A tryptophan on one of the helices is the most distinctive residue of this site on a bacterial transcriptional regulator. The binder is a 64-residue miniprotein with three helices, which meets both that helical region and a set of strands and loops.

Target sequence: MYNIQNIIAKNIADYRSKHQLSLDKMSNLTGVSKNMLSQIEKGVSNPTITTLWKIANGLHLSLSELTSTKKECVDFVDESDIVPIMDDNIKIYPYFPYNDKNHFEMFKMEIQPGGKMDSDAHHVQSEEFIIVNTGSLKIEVDGTTYTISNNQAFRFNSDVAHSYCNPTKDVVTFTATIHYQTP

Starting binder: NNREYYTIADLFLIFVEQIADGEYDDVSDEELEAVFQFMLGEVRNPPIKKIMRKQFREVMEARR

Here is the predicted structure of the unmutated complex.
Amino acid sequence: MYNIQNIIAKNIADYRSKHQLSLDKMSNLTGVSKNMLSQIEKGVSNPTITTLWKIANGLHLSLSELTSTKKECVDFVDESDIVPIMDDNIKIYPYFPYNDKNHFEMFKMEIQPGGKMDSDAHHVQSEEFIIVNTGSLKIEVDGTTYTISNNQAFRFNSDVAHSYCNPTKDVVTFTATIHYQTP
Amino acid sequence: NNREYYTIADLFLIFVEQIADGEYDDVSDEELEAVFQFMLGEVRNPPIKKIMRKQFREVMEARR
């Protein structure tokens, strides 16, 4: 069970204060009832994802903006607290996801033996830095194949099509940082 | 961690769990699709997007 109400309460109260919005005006902008917004702002309601979407959409915010906290001096992340995005052969652990302020993201990928992840070219000019933590990663970049072993690093232009492949019999893990060019 | 924030990936995983648990049985497929596309628009990472699309498709198919 997730416990999001305190974060949302704080962020909504701060947004209303910063923009000098009444609950009536926020209700009109979002389509969420005044009573529901009041309960959310007091931290006594745990809103559904669809309710959060109505609020974010109506205020022209991202969902992650509604669920973020102020940036602290440090941000500690333990992998055991990350629920990975995954399929049968691939686990992706977002350690530091993209946001508009940072223009980068950092993640770990785990690929089971025989697993493959095809990545489309990014829409924005970008570069990706990989450090292989375990095993031997095969990566194809724009038709050319490279093998990166553990404790090796690799940088490539990620705005071209590429794929991550584990042709070995052991699990492969690597960390990656993607830096997105700002306009 | 207790990270004191939720990422878009966390919210997506909560969203698909809620769909699977019947939380949105009274919500149209069109509205759920709109919410999904809104979440997907916050993601830049193509491997993450690919898996999100697969997971969303699976949970929506199971709902029928």
């Amino acid at each position: 069970m997730y416990n999001i109400q305190n974060i949302i309460a704080k962020n909504i109260a701060d947004y209303r204060s910063k923009h000098q919005l009444s609950l009536d005006k926020m209700s009109n902008l979002t389509g969420v009832s005044k009573n529901m917004l009041s309960q959310i702002e007091k931290g006594v309601s745990n809103p559904t994802i669809t309710t959060l979407w109505k609020i974010a959409n109506g205020l022209h915010l991202s969902l992650s903006e509604l669920t973020s906290t102020k940036k602290e001096c440090v941000d500690f992340v333990d992998e055991s607290d990350i629920v990975p995005i995954m399929d049968d052969n691939i686990k992706i652990y977002p350690y530091f996801p993209y946001n508009d302020k940072n223009h980068f993201e950092m993640f770990k990928m785990e690929i089971q033996p025989g697993g493959k992840m095809d990545s489309d070219a990014h829409h924005v000019q970008s570069e990706e830095f990989i450090i292989v933590n375990t095993g031997s990663l095969k990566i194809e970049v724009d038709g050319t194949t490279y093998t990166i072993s553990n404790n090796q690093a690799f940088r490539f232009n990620s705005d071209v099509a590429h794929s991550y492949c584990n042709p070995t019999k052991d699990v492969v893990t690597f960390t990656a940082t993607i830096h997105y060019q700002t306009p | 961690n207790n990270r004191e924030y939720y990422t878009i990936a966390d919210l997506f995983l909560i969203f698909v769990e809620q769909i699977a648990d019947g939380e949105y049985d009274d919500v149209s497929d069109e509205e759920l699709e709109a919410v999904f596309q809104f979440m997907l628009g916050e993601v830049r990472n193509p491997p993450i997007k690919k898996i999100m699309r697969k997971q969303f498709r699976e949970v929506m198919e199971a709902r029928r």

Nothing here is measured: the structures are computed, and each effect on binding is a judgment drawn from the modelled interface. Every change is in the binder, and each mutant is built on and compared with the baseline, the best design up to that point.

The first mutant is Asn1Ser + Ala9Tyr + Leu32His + Glu42Leu. Asn1 grazes target Asp78 and Asp81, Ala9 meets Ile85, and Leu32 skims Thr50. Glu42, in binder helix 2, hydrogen-bonds to the target's Leu63 and Ser64 backbone and Ser64 side chain. The set is predicted to destabilize the complex. Ser1 bonds to target Asp81 and Tyr9 reaches Pro94, Phe107 and Glu105, but His32 has no lasting contact. Leu42 cannot make the glutamate's hydrogen bonds, which may outweigh the gains.

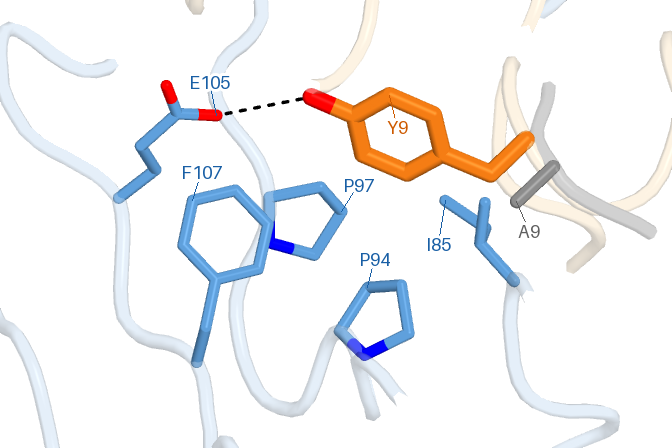
Ala9Tyr near target Ile85, Pro94, Glu105 and Phe107, with the old side chain gray, the new one orange and target residues blue. Each close-up shows one of several predicted models, with close polar atoms joined by dashes; only those that persist from model to model count as bonds in the text.

Phe15Leu + Glu42Ala alters the same glutamate and a helix 1 residue resting on target Ile49. Again the prediction is a less stable complex. Leu15 still meets Ile49 while Ala42 loses touch with the target, making the missing hydrogen bonds the likelier cause.

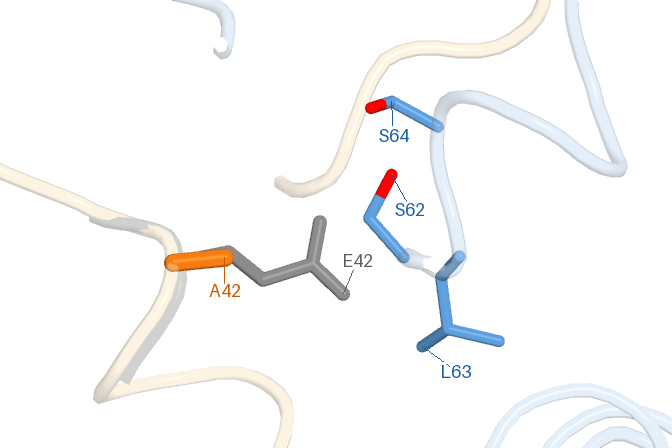
Glu42Ala with target Ser62, Leu63 and Ser64.

In Ile14Leu + Tyr24Ser, the isoleucine touches target Tyr2 and Ile49, and the loop tyrosine lies against Thr48 and Thr50 and bonds to the Ile49 backbone. Predicted stability is essentially unchanged, and the baseline stays. Leu14 keeps Ile49, and Ser24 only brushes Thr50. Binder Gln18 takes over the backbone bond, perhaps compensating.

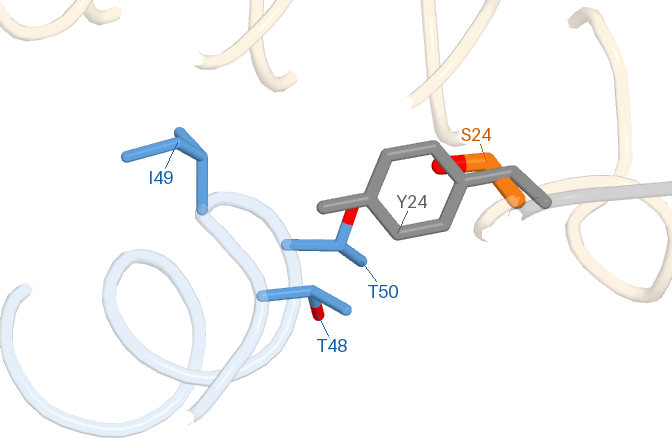
Tyr24Ser with target Thr48, Ile49 and Thr50.

Glu31Ile + Glu42Asn replaces a helix 2 residue lying against target Trp53, along with the glutamate at Leu63 and Ser64. This pair is predicted to destabilize the complex. Ile31 hardly reaches the tryptophan, and Asn42, shorter and uncharged, makes none of the old bonds. Either loss could matter.

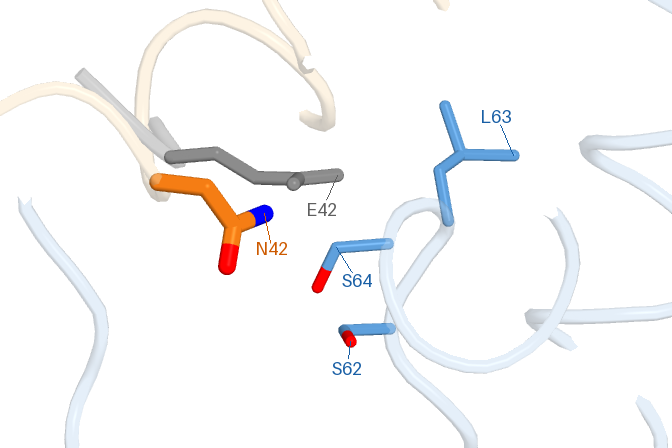
Glu42Asn with target Ser62, Leu63 and Ser64.

Next is Tyr5Phe + Tyr6Gly + Phe15Tyr + Val35Ile. Tyr5 bonds to target Asp75, Tyr6 nestles among Tyr2, Asn3, Ile4 and Ile7, Phe15 meets Ile49, and Val35 meets Trp53. The complex is predicted to be destabilized. Phe5, lacking a hydroxyl, moves to target Val77, Phe96 and Pro97, and Gly6 retains only backbone bonding to Thr67. Tyr15 stays on Ile49, while Ile35 shifts to Thr50. Lost packing around the target's N-terminus and Trp53 may both contribute.

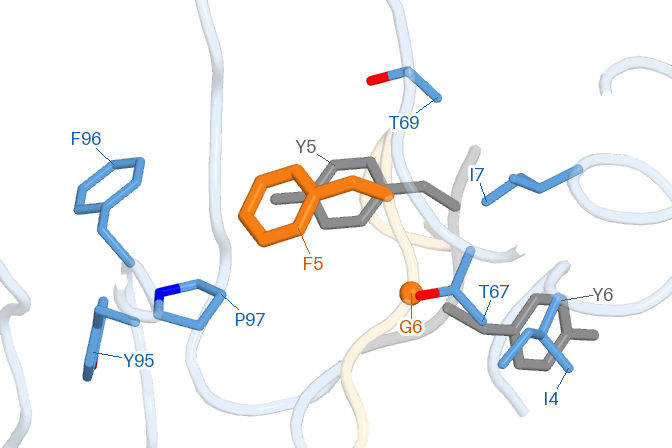
Tyr5Phe and Tyr6Gly with target Ile4, Ile7, Thr67, Phe96 and Pro97.

Tyr6Gln + Glu23Tyr + Pro47Arg + Lys54Gln revisits that tyrosine. Pro47, in binder helix 3, lies against target Met109, Met117 and Ser119, while Glu23 and Lys54 graze Thr48 and Asp87 respectively. Destabilization is predicted. Arg47 gains a salt bridge to target Glu128 and a bond to Tyr164, and positions 23 and 54 remain peripheral. Gln6, however, holds only Ile4, so losing the aromatic ring may cost more than the arginine brings.

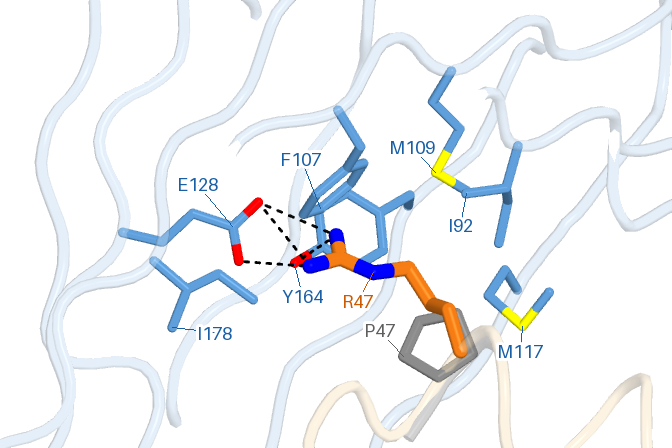
Pro47Arg with target Phe107, Met109, Met117, Glu128 and Tyr164.

Ile14Leu + Gln18Asn changes helix 1 residues facing target Tyr2 and Ile49, which the glutamine only skims. It is predicted to destabilize the complex. Asn18 makes no lasting contact, and binder Leu11 and Leu14 both loosen from Ile49. Since Leu14 is tolerated alongside Ser24, the shortened side chain at 18 is the stronger suspect.

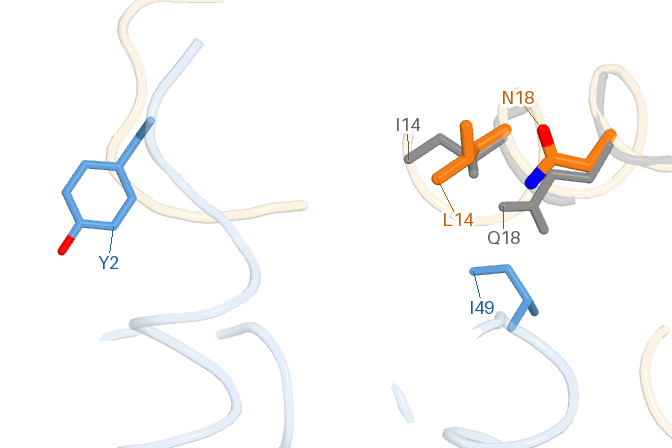
Ile14Leu and Gln18Asn with target Tyr2 and Ile49.

Arg44His + Pro46Glu + Ile51Val + Gln55Ser covers helix 3 and the preceding loop. Arg44 lies against target Tyr98 and Tyr180, and Pro46 against Ser119, Asp120 and His122. Ile51 sits among Ile85, Met86, Ile90, Ile92 and Met117, and Gln55 bonds to the Met86 backbone. The predicted effect is neutral, so nothing is kept. His44 adds backbone bonds to target His122 and Tyr180, and binder Lys54 pairs with Asp87. These gains may offset Val51's reduced packing, Ser55's lost bond and Glu46's like charge beside target Asp120.

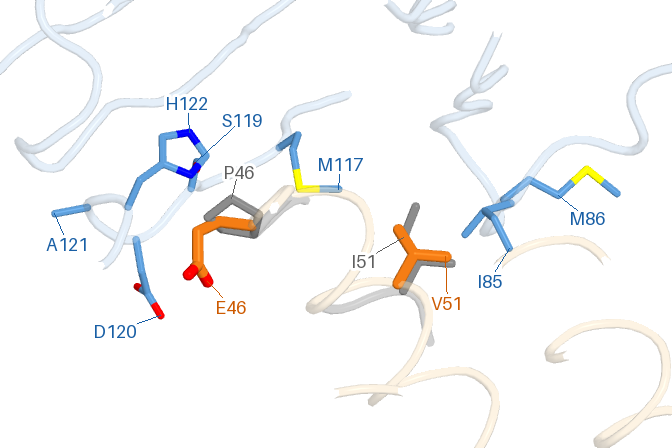
Ile51Val and Pro46Glu with target Ile85, Met86, Met117, Asp120 and His122.

Glu42Gln + Gln55Leu swaps residues that bond to the target backbone, at Leu63 and Ser64 and at Met86 respectively. The modelled complex is destabilized. Gln42 keeps the bond to Leu63 but loses Ser64, and Leu55 only brushes Met86. An amide may be a poor substitute for a carboxylate here, though both changes remove hydrogen bonds.

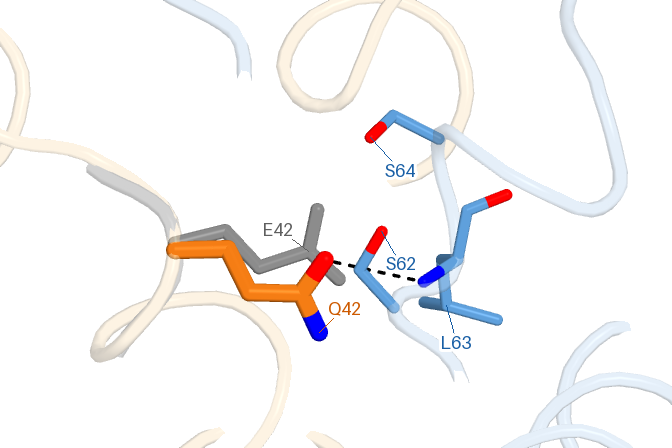
Glu42Gln with target Ser62, Leu63 and Ser64.

In Asn1Lys + Ala9Met + Leu11His + Arg44Met, Leu11 starts out among target Ile49, Leu63 and Thr67. Asn1 skims Asp81, Ala9 meets Ile85, and Arg44 meets Tyr98 and Tyr180. Stability is predicted to hold level, and the baseline stands. His11 trades target Ile49 for hydrogen bonds to Tyr2 and Thr67, Met9 adds Pro94, and Lys1 stays marginal. Met44 keeps both target tyrosines, suggesting that this position can do without a charge.

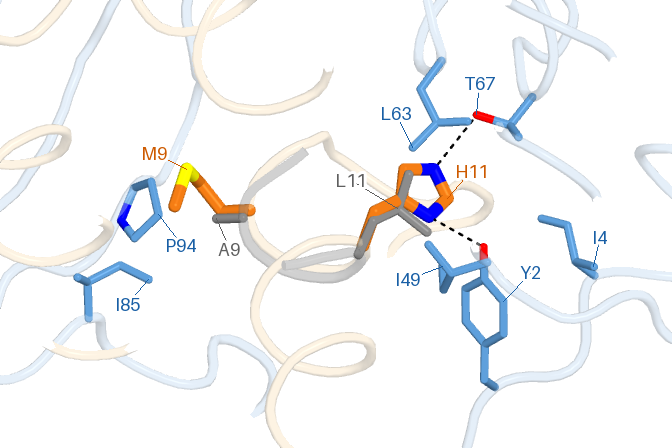
Leu11His and Ala9Met with target Tyr2, Ile49, Leu63, Thr67, Ile85 and Pro94.

Arg44His + Pro46Glu now appears by itself, replacing the residues against target Tyr98 and Tyr180 and against Ser119, Asp120 and His122. It is predicted neither to stabilize nor to destabilize the complex, and is dropped. His44 retains the tyrosines and gains a backbone bond to His122, possibly cancelled by repulsion between Glu46 and target Asp120.

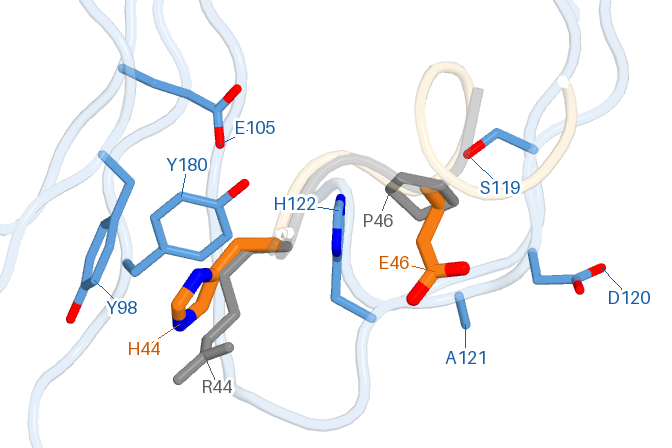
Arg44His and Pro46Glu with target Tyr98, Asp120, His122 and Tyr180.

Gln18Glu + Ala34Arg alters the glutamine skimming target Tyr2 and Ile49 and an alanine against Trp53. The pair is predicted to stabilize the complex and becomes the baseline. Glu18 settles against target Thr48 and Ile49 and bonds to the Ile49 backbone, while Arg34 has no lasting contact. A carboxylate is a good acceptor for a backbone NH, so Glu18 is the plausible source, although it is not tested alone.

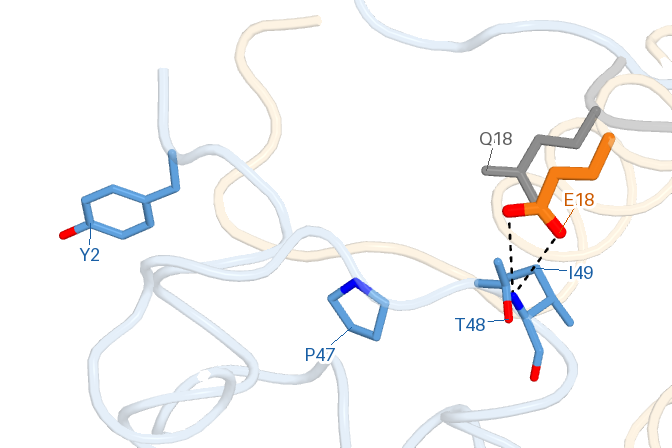
Gln18Glu with target Tyr2, Pro47, Thr48 and Ile49.

Glu23Ile + Tyr24Pro + Pro47His + Gln55Leu follows. Glu23 now touches target Thr48, and Tyr24 bonds to the Ile49 and Thr50 backbone. Pro47 meets Met109, Met117 and Ser119, and Gln55 bonds to Met86. Further stabilization is predicted, and all the changes carry forward. Ile23, Pro24 and Leu55 make only glancing contact, but His47 reaches in among target Phe107, Met109, Met117, His162 and Tyr164, bonding to the last. A polar ring seems to suit this aromatic, methionine-lined pocket. Leu55's presence here also points to Gln42 as the problem in their earlier pairing.

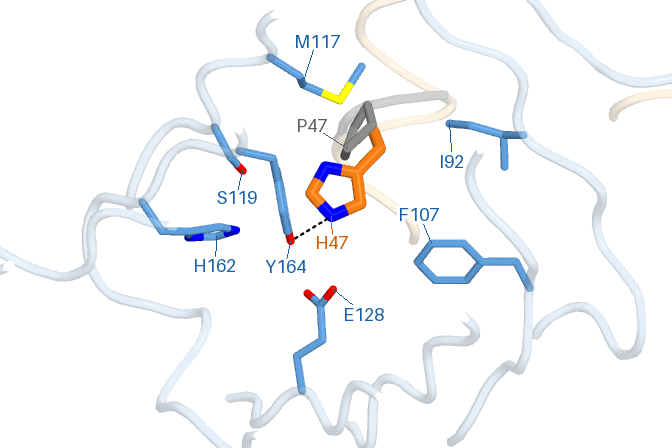
Pro47His with target Phe107, Met117, Glu128, His162 and Tyr164.

Glu42Asp + Lys54Arg changes the glutamate bonded to target Leu63 and Ser64 and a lysine that now forms a salt bridge with Asp87. The mutant is predicted to destabilize the complex severely. Arg54 preserves the bridge, whereas Asp42 loses the hydrogen bonds. Being one methylene shorter probably leaves its carboxylate out of reach.

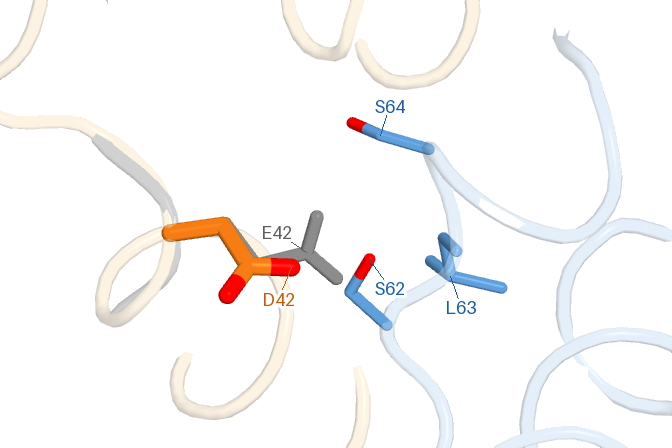
Glu42Asp with target Ser62, Leu63 and Ser64.

In Glu4Gly + Arg44His, the loop glutamate grazes target Ile7 and Thr69, and the arginine lies against Tyr98 and Tyr180 with a backbone bond to the latter. The complex is predicted to be stabilized, and both changes are kept. His44 repeats the arginine's contacts and Gly4 stays peripheral, so the contacts do not explain the gain. Removing an acid that approaches target Glu72 in some mutants might help.

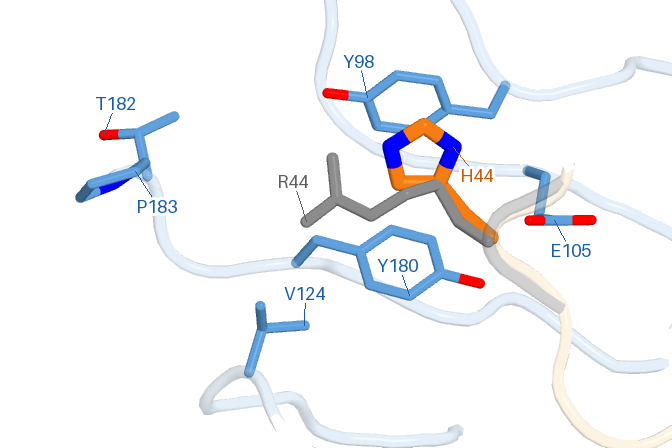
Arg44His with target Tyr98, Glu105, Val124 and Tyr180.

The best design overall is thus Glu4Gly + Gln18Glu + Glu23Ile + Tyr24Pro + Ala34Arg + Arg44His + Pro47His + Gln55Leu. Its modelled interface is confident, and it is predicted to form a far more stable complex than the starting binder.

Final binder: NNRGYYTIADLFLIFVEEIADGIPDDVSDEELERVFQFMLGEVHNPHIKKIMRKLFREVMEARR

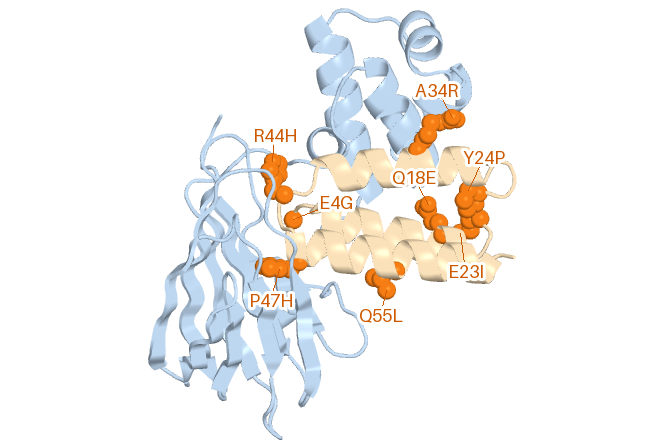
The final complex, with the target pale blue, the binder pale orange and side chains that differ from the start as orange spheres.

The predictions favor, most consistently, glutamate at binder position 42, with both the charge and the reach to engage target Leu63 and Ser64. Every mutant replacing it fares worse, although each carries other changes too. They also favor glutamate at 18 for the target Ile49 backbone, and histidine at 47, which in the final model bonds to target Ser119, Glu128 and Tyr164.

Hydrophobic side chains carry much of the remaining interface: binder Tyr6 on target Ile4 and Ile7, Ile14 and Phe15 on Ile49, Val35 and Phe38 on Trp53, and Ile48 and Ile51 on Ile85 and Ile92. Position 44 accepts varied side chains that can lie against target Tyr98 and Tyr180. The predictions argue against shortening or neutralizing Glu42 and, more tentatively, against shortening residue 18 or removing the ring at position 6.